Sequence changes in a minibinder against a group II intron maturase-specific domain-containing protein

The target is a group II intron maturase-specific domain-containing protein from unclassified Caballeronia.

Target sequence: MIKPARQSIQRFLRKLRGVVKGSAALRQDLLIRALNPLIRGWANYHRHVVAKQIFSAVGHAIWQCLWRWARHRHPSKGARWVQRKYFWTVGAQRWVFGTTTGKTLSTGKPELLTLYDIAS

Starting binder sequence: SRRERVFALSSRMNEAADAFAAAGSDAGKRAAVRRFRSLVREYLRLFTPGEPTEAQVQEVAQLIATVYNDRMLEYLQ

The two are predicted to dock like this:
Amino acid sequence: MIKPARQSIQRFLRKLRGVVKGSAALRQDLLIRALNPLIRGWANYHRHVVAKQIFSAVGHAIWQCLWRWARHRHPSKGARWVQRKYFWTVGAQRWVFGTTTGKTLSTGKPELLTLYDIAS
Amino acid sequence: SRRERVFALSSRMNEAADAFAAAGSDAGKRAAVRRFRSLVREYLRLFTPGEPTEAQVQEVAQLIATVYNDRMLEYLQ
């Protein structure tokens, strides 16, 4: 028997994959703005009905999709270079997919536009 | 750290998915999927104190494979 929650999760991930694959040349900020509503909407609907282990696995799958996007844009660059270009450390969280907005916070740190973290 | 081990497994998962796509034979594709599933088992061990069940490995493998290639799902049944 196919569980309704699994089908919903797979449908979401296929949609996310499709958006990412169709955005191979898109700027990172535009990709983030396209993805955040999809991710936030799914997470808000499913946060309290999906097991924590599965929710974490979905977050990992999203990250994998974006990691592949980033690497495919720069086939001649090493993984550390790609990591530094597209990912940030924000507080205790490493590998946060994001880009600068061009503004500087009062702390002297750059303001970031980041991908929505479903674990938050 | 756990995060570093997750990233290392992710790199190996990407390699298995690439091997699946590049394989010219059904046997090659099955081997790549077996490697992918084994890496999912290692991933689950990082978050579970005991050995993950085969049902857990299967479910997570199908979910993670979805972002790589729907044809891998055919080999994960």

Structures and binding outcomes alike are computed here; none was measured.

The first mutant carried L63A, a swap in the binder's third helix. Leu63 packed against the target's Ile9, Gln10 and Ile54, a mostly greasy patch. The model says L63A weakens the interface with the target, so the starting design remained the parent. The model could not place Ala63 with any certainty, so its new contacts are unknown. A likely reason is size: alanine has much less nonpolar surface than leucine to offer this patch.

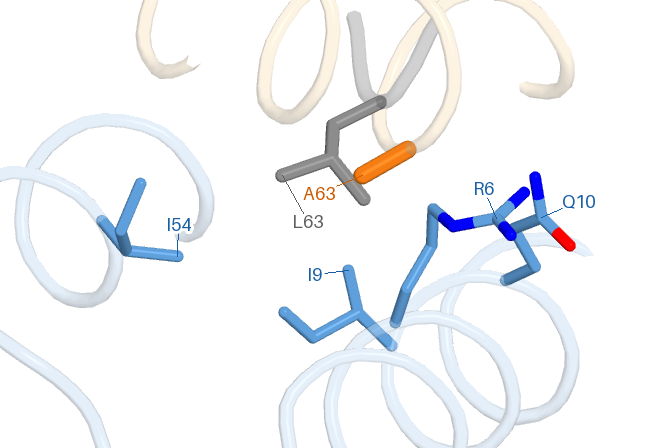
Close-up of L63A, with the old side chain in gray, the new one in orange and the target's Arg6, Ile9, Gln10 and Ile54 in blue. Only one of the repeated predictions is pictured each time, with dashes for its possible hydrogen bonds; the text goes by what most predictions agree on, which may be fewer bonds.

The next mutant carried L44Q, in the binder's second helix. Leu44 made only a glancing contact with the target's Gln53. With L44Q in place, the binder appears to match the parent, and the swap was not carried forward. Gln44 made the same slight contact, while elsewhere the binder's Phe7 gained packing on the target's Trp67 and Val60 on its Ala57. A side chain this lightly engaged probably has little to lose when its polarity changes.

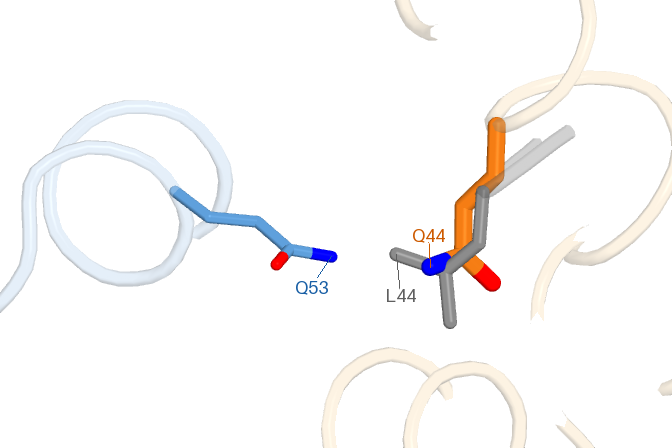
Close-up of L44Q, with the target's Gln53 drawn.

E59D came next, in the third helix. Glu59 lay against the target's Arg6 without forming a salt bridge. With E59D, binding comes out far stronger than for the parent in the prediction, and the mutant became the new parent. Asp59 formed a salt bridge with Arg6, and the binder's Tyr68 gained a hydrogen bond to the target's His60. Some contacts went the other way, including the salt bridge between the binder's Asp18 and the target's Arg68. The new charge pairing at Arg6 may account for part of the gain, though a change this large from one shorter side chain is not fully explained by the contacts.

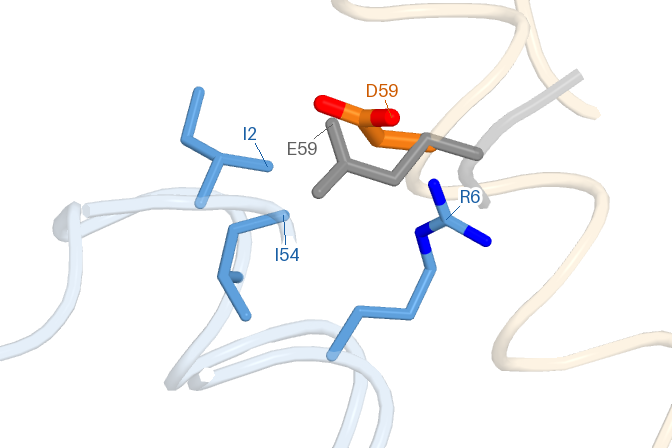
Close-up of E59D, with the target's Ile2, Arg6 and Ile54 drawn.

With Asp59 now in the parent, the next mutant carried S10F in the first helix. Ser10 packed against the target's Trp63. S10F, the model's call: far worse. The parent was kept. Phe10 had no reliable predicted placement, so its contacts cannot be read. The plausible problem is bulk, since phenylalanine is far larger than the serine that had fitted beside Trp63.

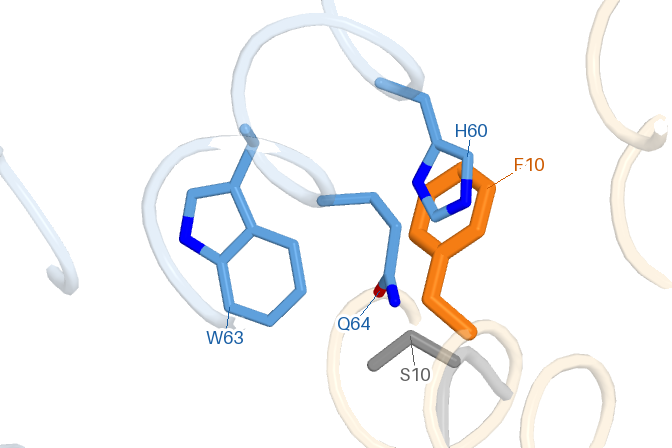
Close-up of S10F, laid onto the earlier design's pose, with the target's His60, Trp63 and Gln64 drawn.

N69T changed the loop between the binder's third and fourth helices. Asn69 had no lasting contact with the target. For the N69T mutant, the predicted strength of binding shrinks, and Asn69 stayed in the parent. Thr69 came only marginally within reach of the target's Arg17 and Lys21. Further away, the binder's Tyr43 lost its hydrogen bonds to the backbone of the target's Ser56 and Ala57, while Asp18 regained its salt bridge with Arg68. These mixed changes do not give a clear cause.

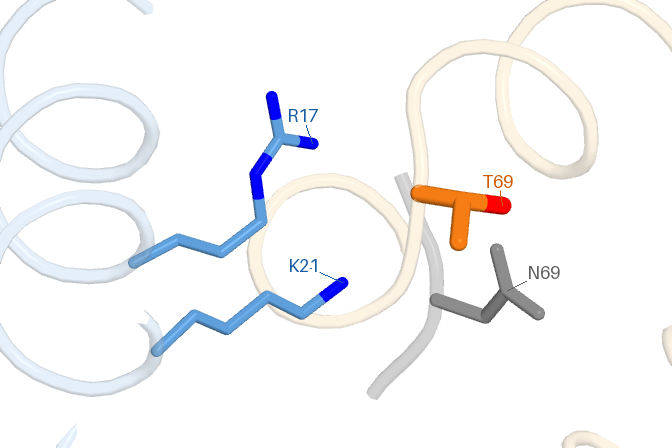
Close-up of N69T, with the old binder laid onto the new pose and the target's Arg17 and Lys21 drawn.

E4Q removed a negative charge from the first helix. Glu4 packed on the target's Arg94 and formed a salt bridge with it. The model says E4Q weakens the interface with the target, and by a large margin, so Glu4 was retained. Gln4 still packed on Arg94, but the salt bridge was gone. Glutamine is close to glutamate in size but uncharged, which suggests that the charge matters here. Lost contacts elsewhere, among them the hydrogen bond from the binder's Tyr68 to the target's His60, may also have contributed.

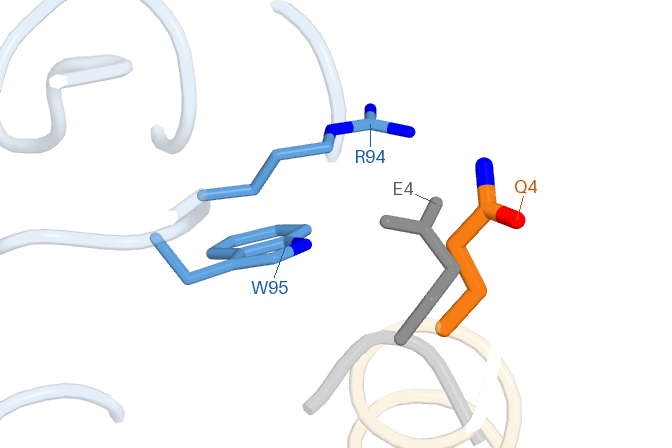
Close-up of E4Q, with the target's Arg94 and Trp95 drawn.

D70Y followed, in the binder's fourth helix. Asp70 formed salt bridges with two arginines of the target, Arg14 and Arg17. With D70Y in place, the binder appears to underperform the parent badly, and the swap was dropped. Tyr70 held no lasting contact with the target. The likely cost is the lost negative charge, which an aromatic ring does not replace.

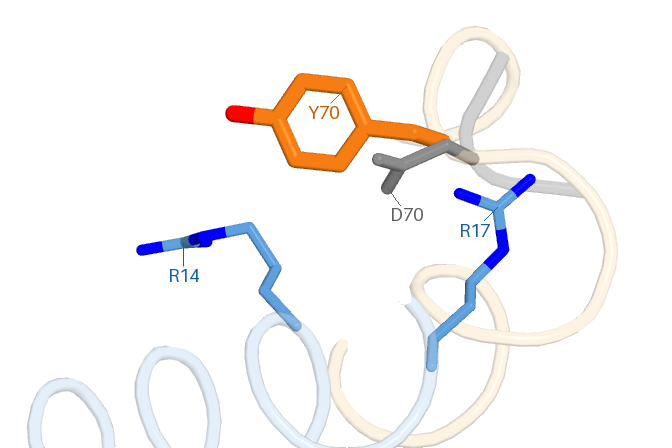
Close-up of D70Y, with the target's Arg14 and Arg17 drawn.

Q62E placed a negative charge in the third helix. Gln62 packed on the target's Arg6 and hydrogen-bonded to it. With Q62E, binding comes out weaker than for the parent in the model, and Gln62 was kept. Yet Glu62 still packed on Arg6, gained a salt bridge with it, and made a hydrogen bond from its own backbone to the target's Gln10. On contacts alone this looks like an improvement, so the contacts do not explain the result.

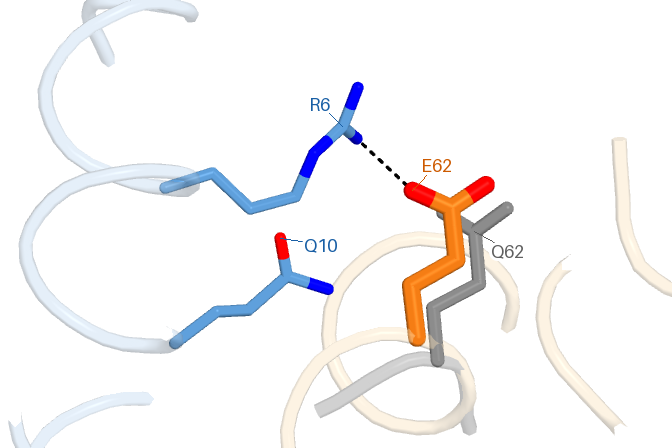
Close-up of Q62E, with the target's Arg6 and Gln10 drawn.

D70A returned to the fourth helix, where the parent's Asp70 still bridged the target's Arg14 and Arg17. D70A, the model's call: far worse. The parent again kept its aspartate. Ala70 had no dependable predicted position. As with tyrosine at this site, the swap removes the negative charge facing two arginines, and this is the simplest reading of both results.

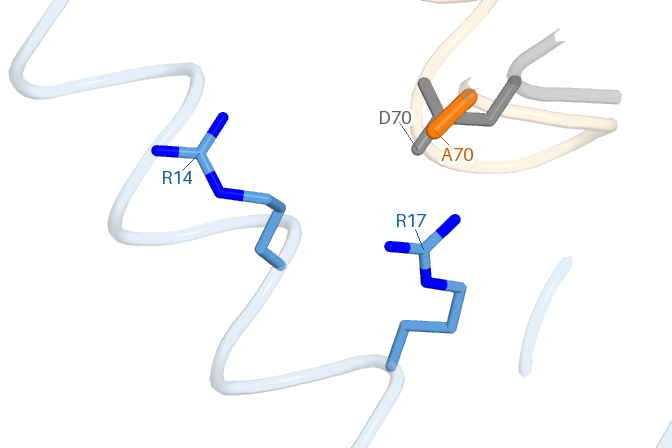
Close-up of D70A, with the target's Arg14 and Arg17 drawn.

Y43W exchanged one aromatic residue for a larger one in the second helix. Tyr43 packed on the target's Ala57 and His60, and its side chain hydrogen-bonded to the backbone of Ser56 and Ala57. For the Y43W mutant, the predicted strength of binding shrinks greatly, and Tyr43 stayed. Trp43 packed on Ser56, Ala57 and His60 and hydrogen-bonded to His60, but the bonds to the target's backbone were gone. So was the distant salt bridge between the binder's Glu4 and the target's Arg94. Tryptophan's greater bulk may fit less well here, but the swap and the distant loss cannot be separated.

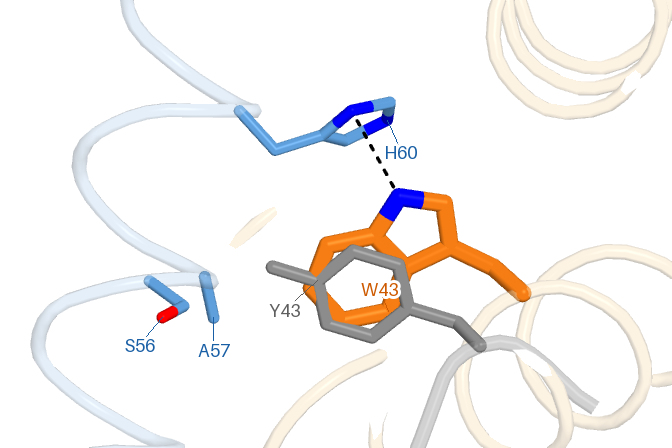
Close-up of Y43W, with the target's Ser56, Ala57 and His60 drawn.

Q62D tried the shorter acid at position 62, where Gln62 packed on and hydrogen-bonded to the target's Arg6. The model says Q62D weakens the interface with the target substantially, so glutamine was retained. Asp62 did form a salt bridge with Arg6, but the packing on that residue was lost, as was the hydrogen bond from the binder's Asn14 to the target's Gln64. Both acids paired with Arg6 and both were predicted to bind less well. A salt bridge is evidently not enough at this position, and the contacts do not show why.

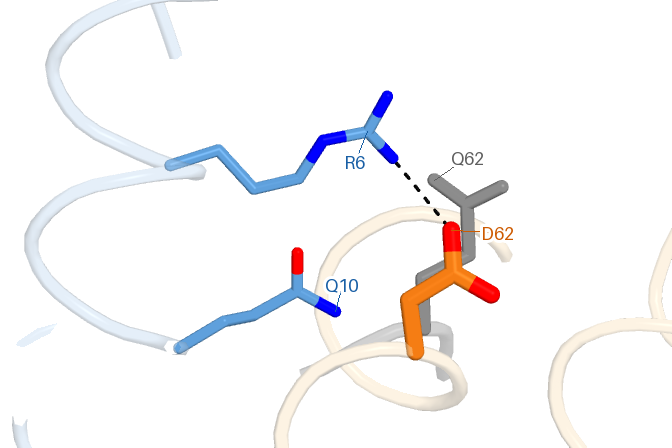
Close-up of Q62D, with the target's Arg6 and Gln10 drawn.

D59F went back to position 59, where the parent's Asp59 held its salt bridge with the target's Arg6. With D59F in place, the binder appears to outbind the parent, and phenylalanine was carried forward. Phe59 packed on the target's Ile2, Arg6 and Ile54, and the binder's Thr66 gained a hydrogen bond to the target's Gln10. The salt bridge was given up, but a large aromatic side chain can cover the two isoleucines as well as the arginine, which probably suits this mixed surface.

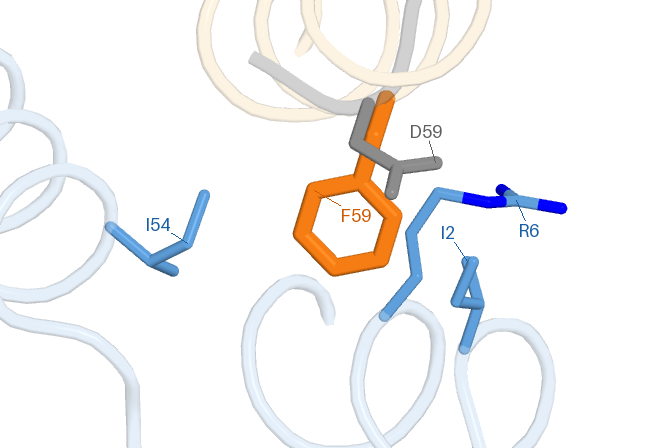
Close-up of D59F, with the target's Ile2, Arg6 and Ile54 drawn.

With Phe59 in the parent, V67N altered the third helix. Val67 packed on the target's Ala61, Gln64 and Cys65, and its backbone hydrogen-bonded to Arg68. With V67N, binding comes out far weaker than for the parent in the prediction, and valine was kept. The model gave no trustworthy placement for Asn67. Asparagine is polar, so it probably makes a poor substitute for valine beside Ala61 and Cys65.

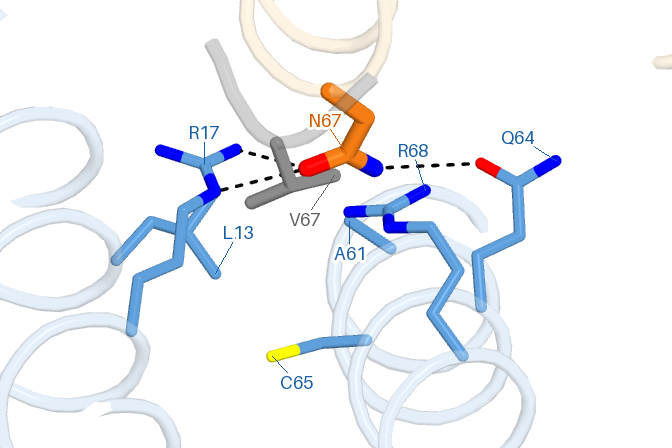
Close-up of V67N, with the target's Leu13, Arg17, Ala61, Gln64, Cys65 and Arg68 drawn.

V67A kept the same site nonpolar but made the side chain smaller, again replacing the valine that packed on Ala61, Gln64 and Cys65. V67A, the model's call: far worse. The parent did not change. Ala67 still packed on Ala61 but no longer on Gln64 or Cys65, and the hydrogen bond from the binder's Tyr43 to the backbone of the target's Ser56 was also lost. The smaller side chain probably leaves part of this surface uncovered.

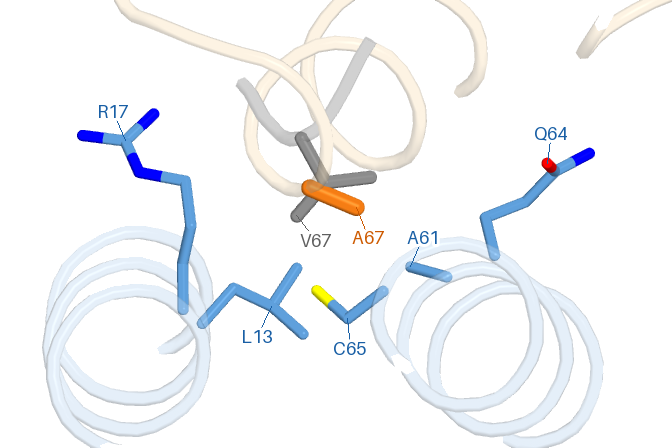
Close-up of V67A, with the target's Leu13, Arg17, Ala61, Gln64 and Cys65 drawn.

V67K put a long, positively charged side chain at the same place, in exchange for the valine and its packing on Ala61, Gln64 and Cys65. For the V67K mutant, the predicted strength of binding shrinks greatly, and Val67 remained. Lys67 could not be placed with confidence. Its charge is a likely handicap, both against the nonpolar part of the site and near the target's arginines.

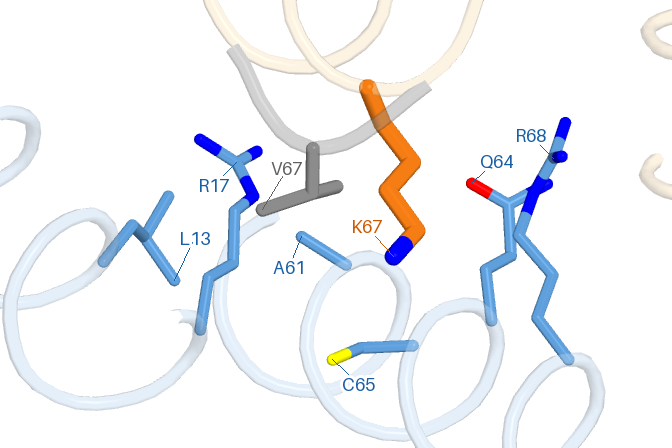
Close-up of V67K, with the target's Leu13, Arg17, Ala61, Gln64, Cys65 and Arg68 drawn.

L63K revisited position 63, where Leu63 in this parent packed on the target's Ile9, Gln10 and Leu13. The model says L63K weakens the interface with the target by a wide margin, and leucine was kept. No firm position was predicted for Lys63. A charged side chain is poorly suited to a patch containing isoleucine and leucine, and this swap fared badly, as the earlier one to alanine had.

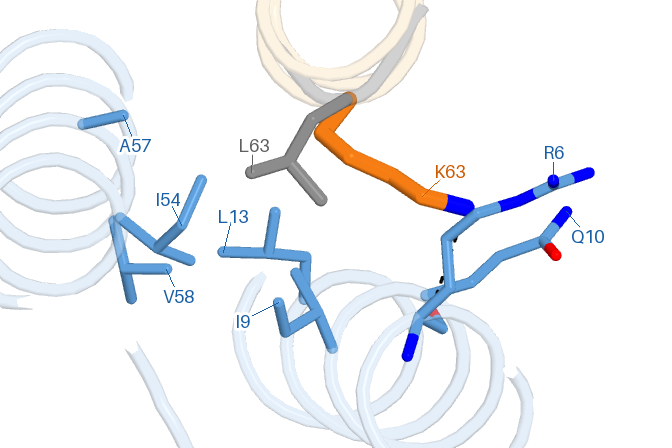
Close-up of L63K, with the target's Arg6, Ile9, Gln10, Leu13, Ile54, Ala57 and Val58 drawn.

S11D introduced a negative charge in the first helix. Ser11 had no lasting contact with the target. With S11D in place, the binder appears to outbind the parent by a wide margin, and the swap was carried forward. Asp11 packed on the target's Trp67, hydrogen-bonded to it and formed a salt bridge with Arg71. The whole pose also shifted: the binder's Arg2 and Val6 gained packing on Trp95, Val6 also reached Trp63, and Glu4 lost its contacts with Arg94. The new charge pairing probably helps, but its share cannot be separated from that of the shift.

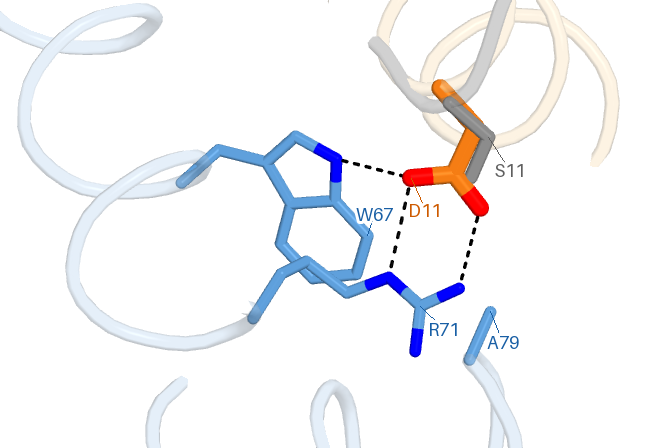
Close-up of S11D, with the old binder laid onto the new pose and the target's Trp67, Arg71 and Ala79 drawn.

The best design overall was this last mutant, which differs from the starting binder by S11D/E59F and is predicted to bind far better than it.

Final binder sequence: SRRERVFALSDRMNEAADAFAAAGSDAGKRAAVRRFRSLVREYLRLFTPGEPTEAQVQFVAQLIATVYNDRMLEYLQ

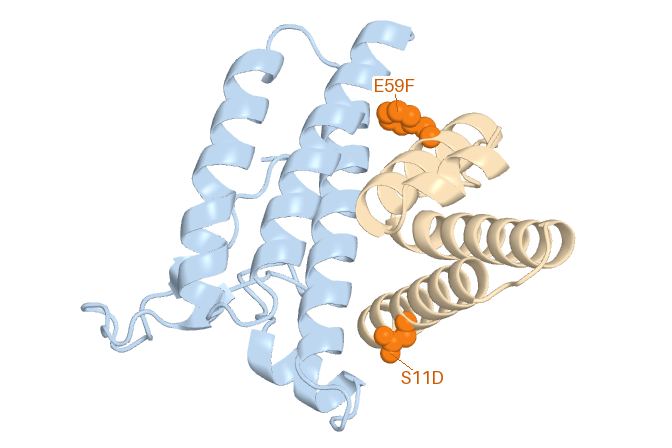
The whole final complex, with the target in pale blue, the binder in pale orange and the side chains that differ from the start shown as orange spheres.

Taken together, the predictions favor a binder that combines nonpolar packing with well-placed negative charge. On the third helix, Leu63 and Val67 carry the greasy part of the interface. In the final model Leu63 covers the target's Ile9, Leu13, Ala57 and Val58, while Val67 covers Leu13 and Cys65. Both positions call for a nonpolar side chain of adequate size: alanine was predicted to be worse at each, lysine far worse at each, and asparagine far worse at 67. Position 59 favors a large aromatic. Aspartate there was predicted to improve on glutamate, and phenylalanine to improve on aspartate, by packing on Arg6 and Ile54.

The target also presents many arginines, and acids serve well against some of them. Asp70, facing Arg14 and Arg17, should stay, since neither tyrosine nor alanine was an acceptable replacement in the model. Glu4 is favored over glutamine; it pairs with Arg80 in the final pose, having paired with Arg94 before. Asp11, which meets Trp67 and Arg71, is favored too, though its benefit came with a shift of the whole binder. An arginine nearby does not guarantee that an acid will help, however: at position 62, beside Arg6, neutral glutamine was preferred to both glutamate and aspartate.

The remaining positions mostly call for restraint. Tyr43, next to His60, is favored over tryptophan, and a small serine at position 10, near Trp63, Gln64 and Trp67, over phenylalanine. Asn69 is better left alone, although the contacts do not say why. Position 44, at the edge of the interface, accepted either leucine or glutamine. What the predictions advise against is shrinking or charging the nonpolar positions of the third helix, removing the acids at 4 and 70, and adding bulk at 10 or 43.